Engineer: The target is a DUF6385 domain-containing protein from Actinomycetes, possibly just one domain of it: MLNSATTLVERRTVLTAEYGTHPYEAGWASEALFFVRTNGEHPELTITPQVSPDGIDWVDHGPSITLAASEELAKLGMTHFGTWIRLHLSGASADESATIFVHLALKG

The starting binder is a nanobody: EVQLVESGGGLVQPGRSLTLSCAASGFIVENNWLGWYRQAPGKQRELVAAIVREKTHLADSVKGRFTISRDNAKNSIYLQMNSLRPEDTALYYCAAEVSRDGLAYWGQGTQVTVSS

The two are predicted to dock like this:
């Protein structure tokens, strides 16, 4: 049976430092697509996909992408991730904050 | 339906202790990821502690002072907070990842204020 799901992983989350998104256990899925949307002005953000065997210890899972300060939406696809997935975001600071929404679409 | 209900917050003096509780319903805590987040006004949300199965995590900012535990009989998790500091002042809330329905589950939060 084919399954699909869409979820809002981060709702209006304010970044002022490096941040890992709320973990999602995606073991049933074979592909995932994250969307990162900003609200308002923001610095350039570096977005890195991460995976975990347990939802606690994370390692990078492929290359980072950049959401430029002039852009409001970026996407990042993942495959071969096993179980737990999240995004790590860097580039925000106390002086240059960002407000984000993170959507996750999954297919299995 | 999943519900997470926090309790145990309050106003305390620096150096004192508090225990926060998060009672879960609609799922079994033993087999699921649960964690404590905190957020002060104007600050980024911080994952303070997490527990899944036999493994726990504590943020560097609280290691040695806080511990997380689970009581499967009460279907609850706890955050023991010792040696509290003013910078620990925040709304503390429980969160879980329990299903494939695509939603993160969040409690309403309990306020911890550390001041003299």
């Amino acid at each position: 049976m084919l399954n699909s799901a869409t979820t809002l992983v981060e709702r209006r989350t304010v970044l002022t430092a490096e941040y890992g998104t709320h973990p999602y256990e995606a073991g049933w899925a074979s592909e995932a697509l994250f969307f990162v949307r900003t609200n308002g002005e923001h610095p350039e953000l570096t977005i890195t996909p991460q995976v975990s065997p347990d939802g606690i210890d994370w390692v990078d899972h492929g290359p980072s992408i950049t959401l430029a300060a002039s852009e409001e939406l970026a996407k990042l696809g993942m495959t071969h991730f096993g179980t737990w997935i999240r995004l790590h975001l860097s580039g925000a600071s106390a002086d240059e904050s960002a407000t984000i929404f993170v959507h996750l679409a999954l297919k299995g | 339906e999943v519900q997470l209900v926090e309790s145990g917050g309050g106003l305390v003096q620096p150096g004192r202790s508090l225990t926060l509780s998060c009672a879960a319903s609609g799922f079994i805590v033993e087999n699921n990821w649960l964690g404590w987040y905190r957020q002060a006004p104007g600050k980024q949300r911080e994952l303070v502690a997490a527990i899944v199965r036999e493994k726990t995590h504590l943020a560097d900012s609280v290691k040695g002072r806080f511990t997380i535990s689970r009581d499967n009989a009460k279907n609850s998790i706890y955050l023991q907070m010792n040696s509290l500091r003013p910078e620990d002042t925040a709304l503390y809330y429980c969160a879980a990842e329990v299903s494939r329905d695509g939603l993160a589950y969040w409690g309403q939060g309990t306020q911890v204020t550390v001041s003299s």

Where does it sit?

Analyst: On a surface of strands and loops. Numbering runs sequentially along each chain, not by an antibody scheme. The binder's W33, in CDR1, lies against target H22, P23, G55 and W84. CDR2 gathers around target I56, with binder K55 forming salt bridges to target D54 and D57. In CDR3, E97 rests on target Y24 and W84. The framework takes part too: Y37 and W106 meet target H22, Q44 follows target L15 to Y19, and R45 pairs with target E10.

All structures and outcomes here are computed predictions, not measurements.

Engineer: If we make E97L/R100K in the first trial, do we lose affinity?

Analyst: Yes, predicted affinity falls sharply, so the starting design remains the parent, our best so far. Binder E97 touches target Y24 and W84 near the like-charged E25, while binder R100 has no consistent partner. The variant cannot be placed reliably on the target, so contacts cannot explain the loss.

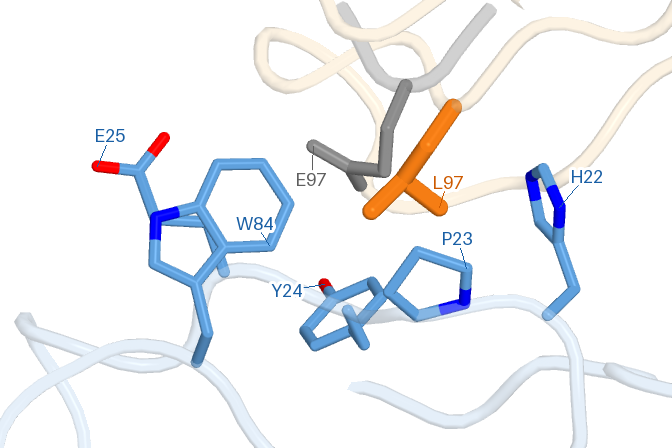
E97L beside target H22, P23, Y24, E25 and W84, with the old side chain gray, the new one orange and target residues blue. Each close-up shows one of several predicted models, with close polar atoms joined by dashes; the description keeps to bonds found in a majority of the models.

Engineer: Would H57R/G102R strengthen how the binder grips the target?

Analyst: Yes, it strengthens predicted binding and becomes the parent. Binder R57 keeps the histidine's contact with target I56 and adds a salt bridge to target D57. Binder R102 trades glycine's backbone hydrogen bond to target T7 for one to Y24, and lies against target W28. Binder E97 also no longer sits close to target E25. Arginine offers both charge and a long stem for packing, so either substitution could be responsible.

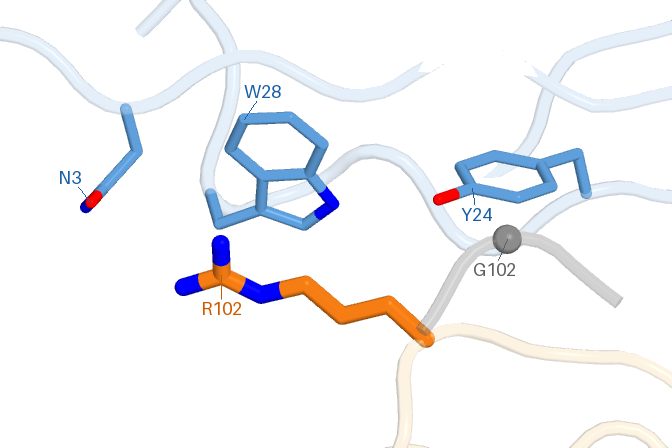
G102R with target N3, Y24 and W28, the old binder laid onto the new pose.

Engineer: True or false: with K55N, the binder no longer binds as well as the parent.

Analyst: True, it is predicted to bind less well. Binder K55 packs against target D54 and I56 and forms salt bridges to D54 and D57. Asparagine offers only a hydrogen bond to D54. A short, neutral amide probably suits this acidic loop less well, and the lysine stays.

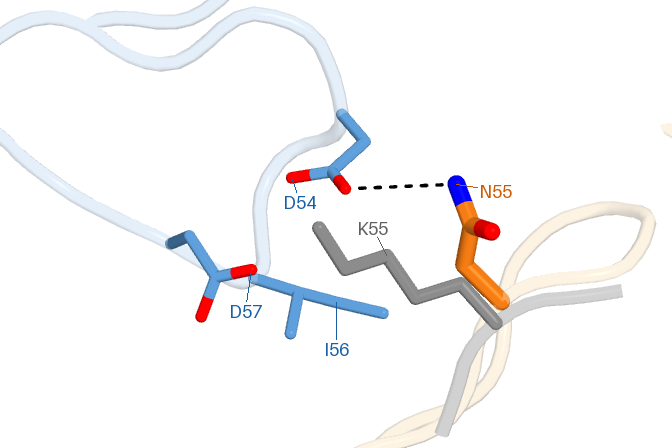
K55N with target D54, I56 and D57.

Engineer: If we make V52L/E97F, do we lose affinity?

Analyst: No, we gain it in the prediction, and both substitutions carry forward. Binder position 52 shifts from target D54 and I56 to D54 and W84. In the parent, E97 hydrogen-bonds to target H22 and touches P23 and W84; F97 instead lies against target Y24, E25 and W84. Binder Y37 loses its hydrogen bond to target H22. A phenyl ring plausibly fits these aromatic and acidic neighbours better than a carboxylate, though the leucine may contribute too.

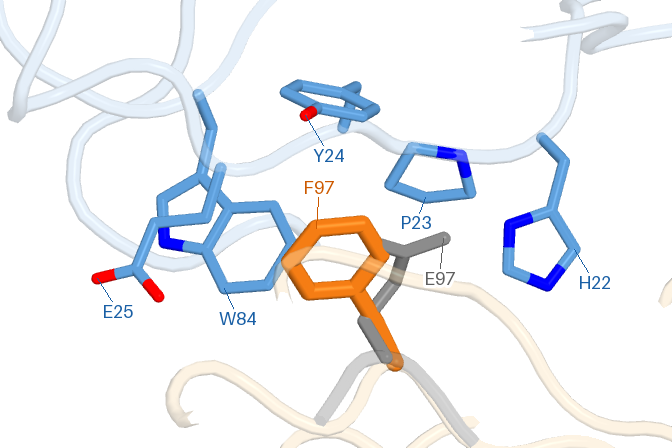
E97F with target H22, P23, Y24, E25 and W84.

Engineer: Would R57H/F97Y tighten the grip?

Analyst: No, it greatly weakens the modelled grip, and the parent stands. Binder H57 still touches target I56 but lacks the salt bridge to target D57, and binder A50 slips off I56. Binder Y97 keeps the ring's contacts and adds a hydrogen bond to the backbone of target E25. The missing salt bridge is a likely cause, but the new hydroxyl could carry its own cost.

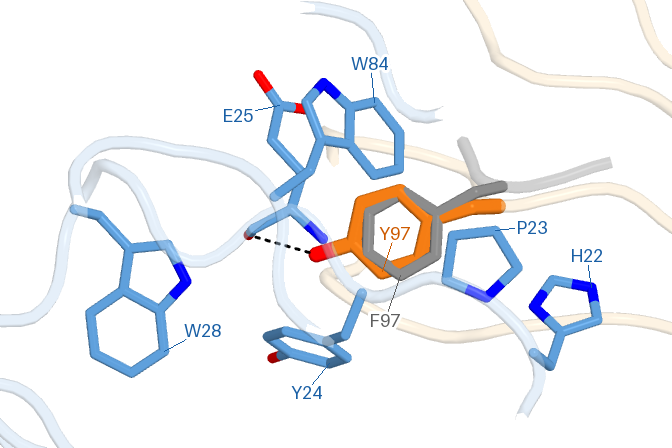
F97Y with target H22, P23, Y24, E25, W28 and W84.

Engineer: True or false: I51T/A96W binds less well than the parent.

Analyst: True, far less well by prediction, so neither is kept. Binder I51 only grazes target I56, as binder A96 does target H22, and the variant has no dependable placement. A polar threonine or bulky tryptophan might disturb the nanobody's own packing, but the contacts don't settle it.

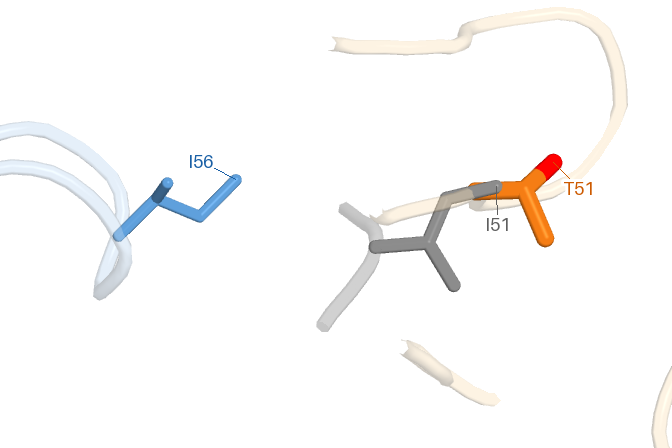
I51T with target I56.

Engineer: If we make I51V/A104L, do we lose affinity?

Analyst: Yes, computed affinity falls steeply, and the parent is unchanged. The binder adopts a different pose. Its position 51 loses a faint contact with target I56, and its position 104 goes from brushing target H22 to brushing E18. Leucine may fit the original arrangement poorly, although this trial doesn't isolate it.

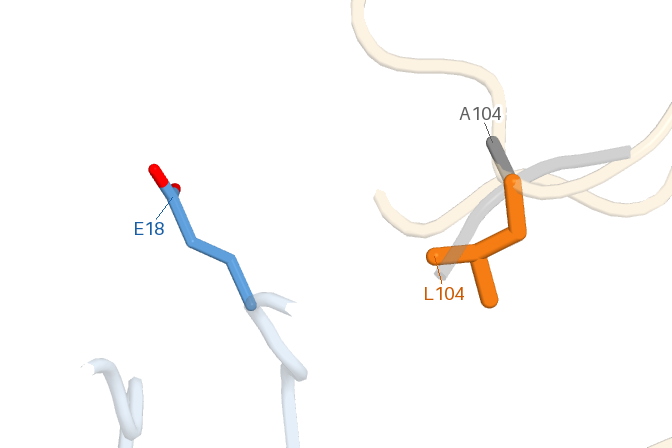
A104L with target E18, the old binder laid onto the new pose.

Engineer: Would S99N/R102F strengthen binding?

Analyst: No, predicted binding is much weaker, so both are dropped. Binder S99 hydrogen-bonds to target E25, which N99 hardly reaches. Binder F102 settles against target A5, Y24 and L106, giving up arginine's backbone hydrogen bond to Y24 and its contact with target W28. The new hydrophobic packing apparently doesn't repay those losses.

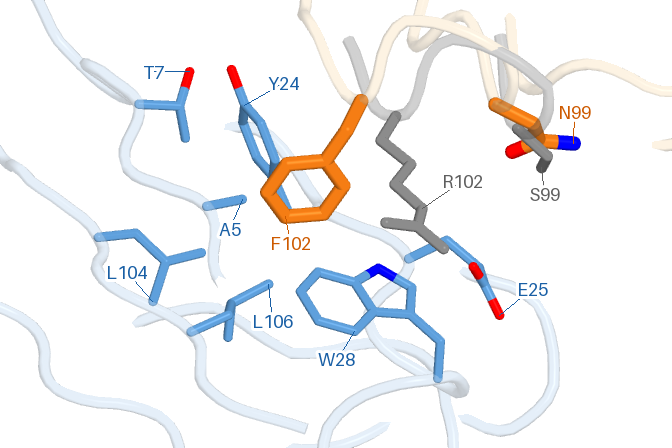
R102F and S99N with target A5, T7, Y24, E25, W28, L104 and L106.

Engineer: True or false: with I51L/R102W, the binder no longer matches the parent.

Analyst: True, it is expected to bind far less well, and we keep the parent. Binder position 51 still just skims target I56. Binder W102 spreads over target A5, T7, Y24, W28, L104 and L106 and hydrogen-bonds to the backbone of target E25, but the backbone bond to Y24 is gone. Both aromatic replacements lose that bond, which may matter. A larger contact patch doesn't guarantee a better design.

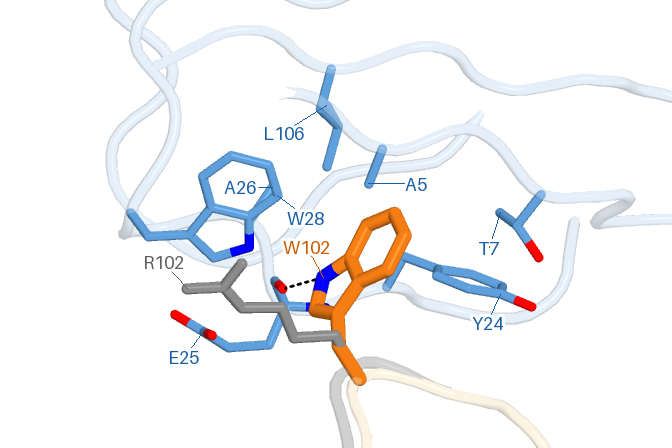
R102W with target A5, T7, Y24, E25, A26, W28 and L106.

Engineer: If we make W33F, do we lose affinity?

Analyst: Yes, predicted affinity falls, so tryptophan stays. Binder F33 retains target P23, G55 and W84 and picks up I56, but loses H22 and the hydrogen bond to the G55 backbone. Phenylalanine is smaller and has no ring NH to donate, which suggests that this spot rewards the indole's reach and polarity as well as its aromatic surface.

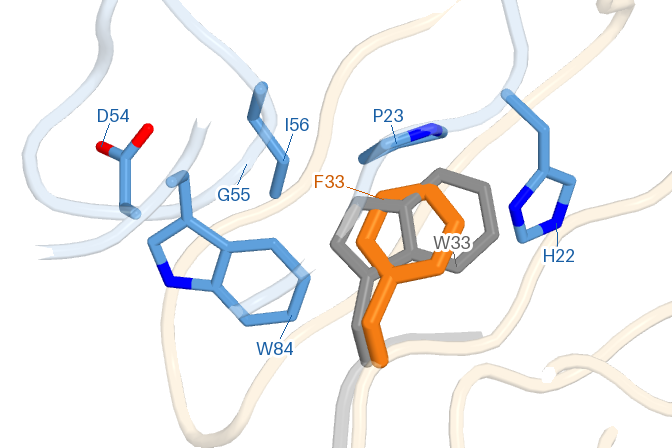
W33F with target H22, P23, D54, G55, I56 and W84.

Engineer: Would I51M/S99T/L103D strengthen the binder's hold?

Analyst: Yes, the modelled hold is stronger, and this is the new parent. Binder D103 hydrogen-bonds to target T7, which leucine only brushes. Binder T99 loses serine's hydrogen bond to target E25, and binder M51 stays at the fringe of target I56. Elsewhere, binder Y37 regains its bond to target H22, binder A104 packs against that histidine, and binder A50 leaves target I56. The new hydrogen bonds may explain the gain, but no single substitution can be credited.

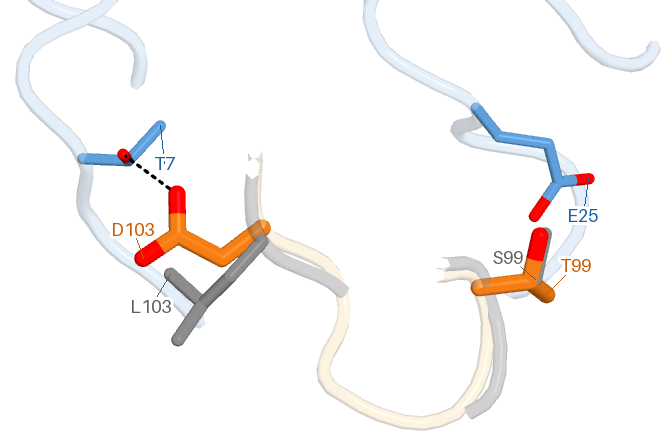
S99T and L103D with target T7 and E25.

Engineer: True or false: with A104S, the binder no longer binds as well as the parent.

Analyst: False; it is predicted to bind better now, and the serine carries forward. Binder A104 simply rests against target H22, whereas S104 hydrogen-bonds to it. The hydroxyl seems to give the histidine a polar partner while adding little bulk.

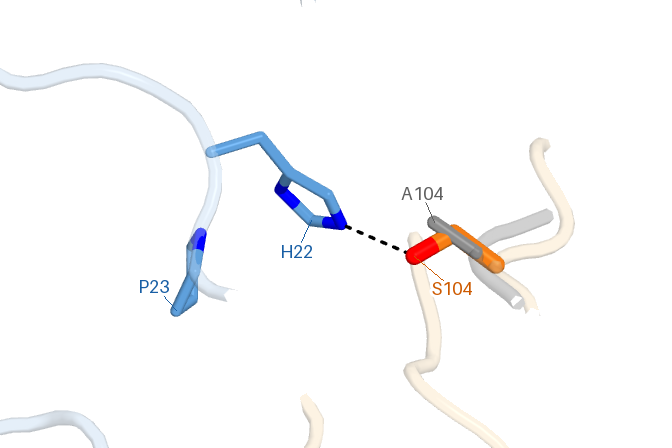
A104S with target H22 and P23.

Engineer: If we make W33T/A50W, do we lose affinity?

Analyst: Yes, the computed loss is large, and the parent stays. Binder T33 touches only target W84, giving up H22, P23 and the hydrogen bond to G55. Binder W50 reaches target H22 and I56, where alanine hardly meets I56. Meanwhile, binder L52 loses target D54, and binder K55 loses its salt bridge to target D57. A tryptophan at this nearby position apparently cannot stand in for the original.

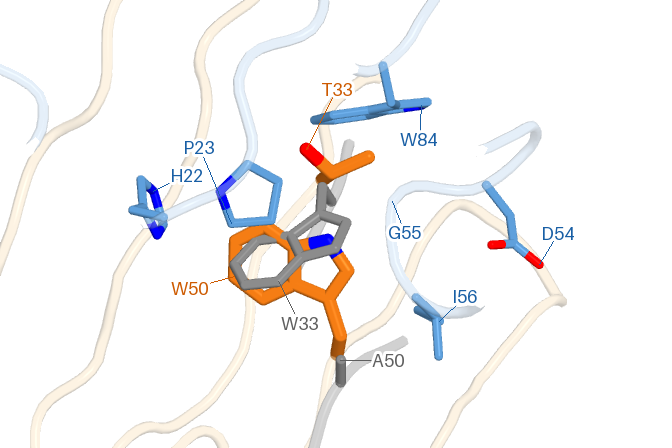
W33T and A50W with target H22, P23, D54, G55, I56 and W84.

Engineer: Would L52F/D103E strengthen the grip?

Analyst: No, predicted binding stays roughly where it is, so the parent is retained. Binder F52 meets target D54 and W84 just as leucine does. Binder D103 only grazes target T7 in the current parent, and the longer E103 makes a hydrogen bond there. Together, the larger ring and that bond bring no evident benefit.

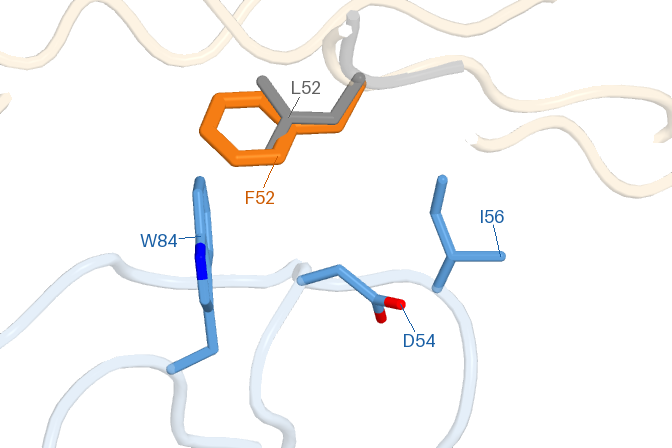
L52F with target D54, I56 and W84.

Engineer: True or false: T56S/F97M/R102L binds less well than the parent.

Analyst: True, modelled binding is weaker, and none of these is kept. Binder S56 gains a faint touch on target I56. Binder M97 keeps target Y24, E25 and W84, and binder L102 keeps both the backbone bond to Y24 and the packing against W28. Such similar contacts don't explain the drop. Losing the rigid ring at 97 or the positive charge at 102 might.

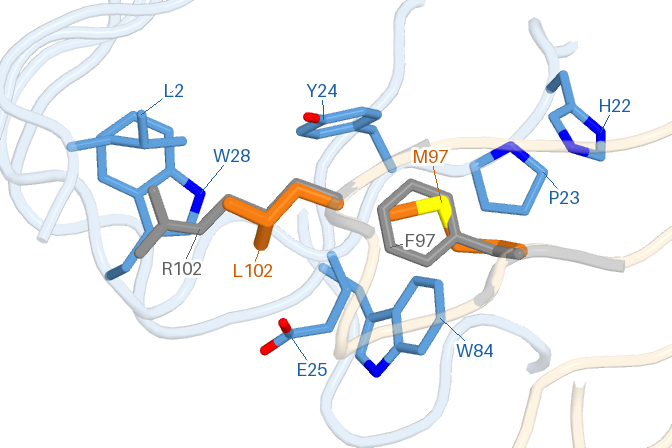
F97M and R102L with target L2, H22, P23, Y24, E25, W28 and W84.

Engineer: If we make L52I/K55D/S104R, do we lose affinity?

Analyst: Yes, predicted affinity falls a long way, so the parent holds. Binder D55 replaces lysine's salt bridge to target D57 with a negative charge beside target D54. Binder I52 keeps D54 but exchanges target W84 for I56. Binder R104 hydrogen-bonds to target T7 and the L8 backbone and lies against V9 and H22, yet H22 loses its hydrogen bonds to binder positions 104 and 37. Both charge repulsion and those lost bonds are plausible causes.

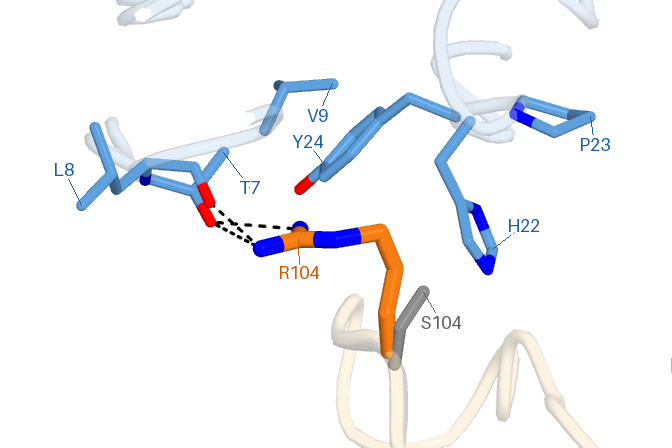
S104R with target T7, L8, V9, H22, P23 and Y24.

Engineer: Would L52V strengthen binding?

Analyst: No, computed binding is about the same, and leucine stays. Binder V52 touches target I56 in place of D54 and W84, so either packing arrangement seems adequate. That hints that E97F supplies most of the gain from V52L/E97F, though the parent has changed since that trial.

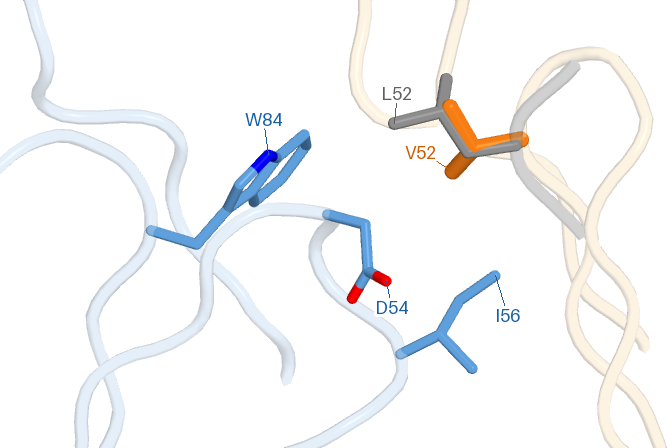
L52V with target D54, I56 and W84.

Engineer: Which design comes out best overall?

Analyst: The one carrying I51M/V52L/H57R/E97F/S99T/G102R/L103D/A104S. It is predicted to bind far better than the start, with a confidently modelled interface: EVQLVESGGGLVQPGRSLTLSCAASGFIVENNWLGWYRQAPGKQRELVAAMLREKTRLADSVKGRFTISRDNAKNSIYLQMNSLRPEDTALYYCAAFVTRDRDSYWGQGTQVTVSS

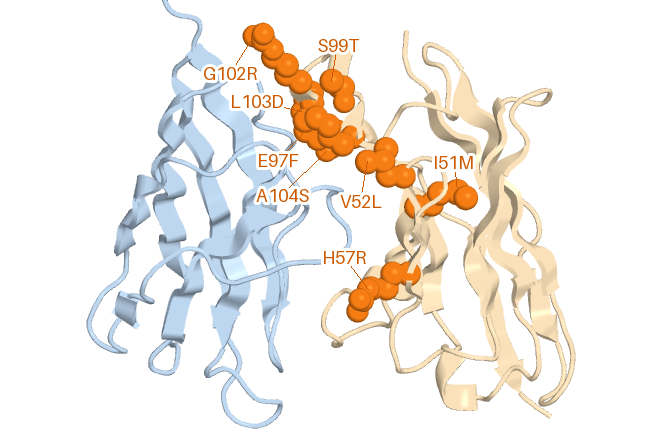
The whole final complex, with the target pale blue, the binder pale orange and side chains that differ from the start as orange spheres.

Engineer: So what does this target want from a binder?

Analyst: The predictions favor aromatic packing around target W84: tryptophan at binder 33, which also bonds to the backbone of target G55, and phenylalanine at binder 97, against target Y24. They favor long, positive side chains, binder K55 and R57, lying over target I56 and pairing with target D57. At target H22, they favor a small hydrogen-bonding partner, binder S104, alongside binder Y37 and W106. Arginine is the best-supported choice at binder 102, where it meets target Y24 and W28.

Binder Q44 and R45 hold the target stretch from E10 to Y19, though no trial tests them. Binder position 52 appears tolerant, accepting valine, leucine or phenylalanine.

The predictions argue against shrinking binder W33 or removing the positive charges that face the target's acidic loop. They also argue against aromatics at binder 102 and bulky side chains at binder 104, even where these add contacts, although that evidence comes only from combined substitutions.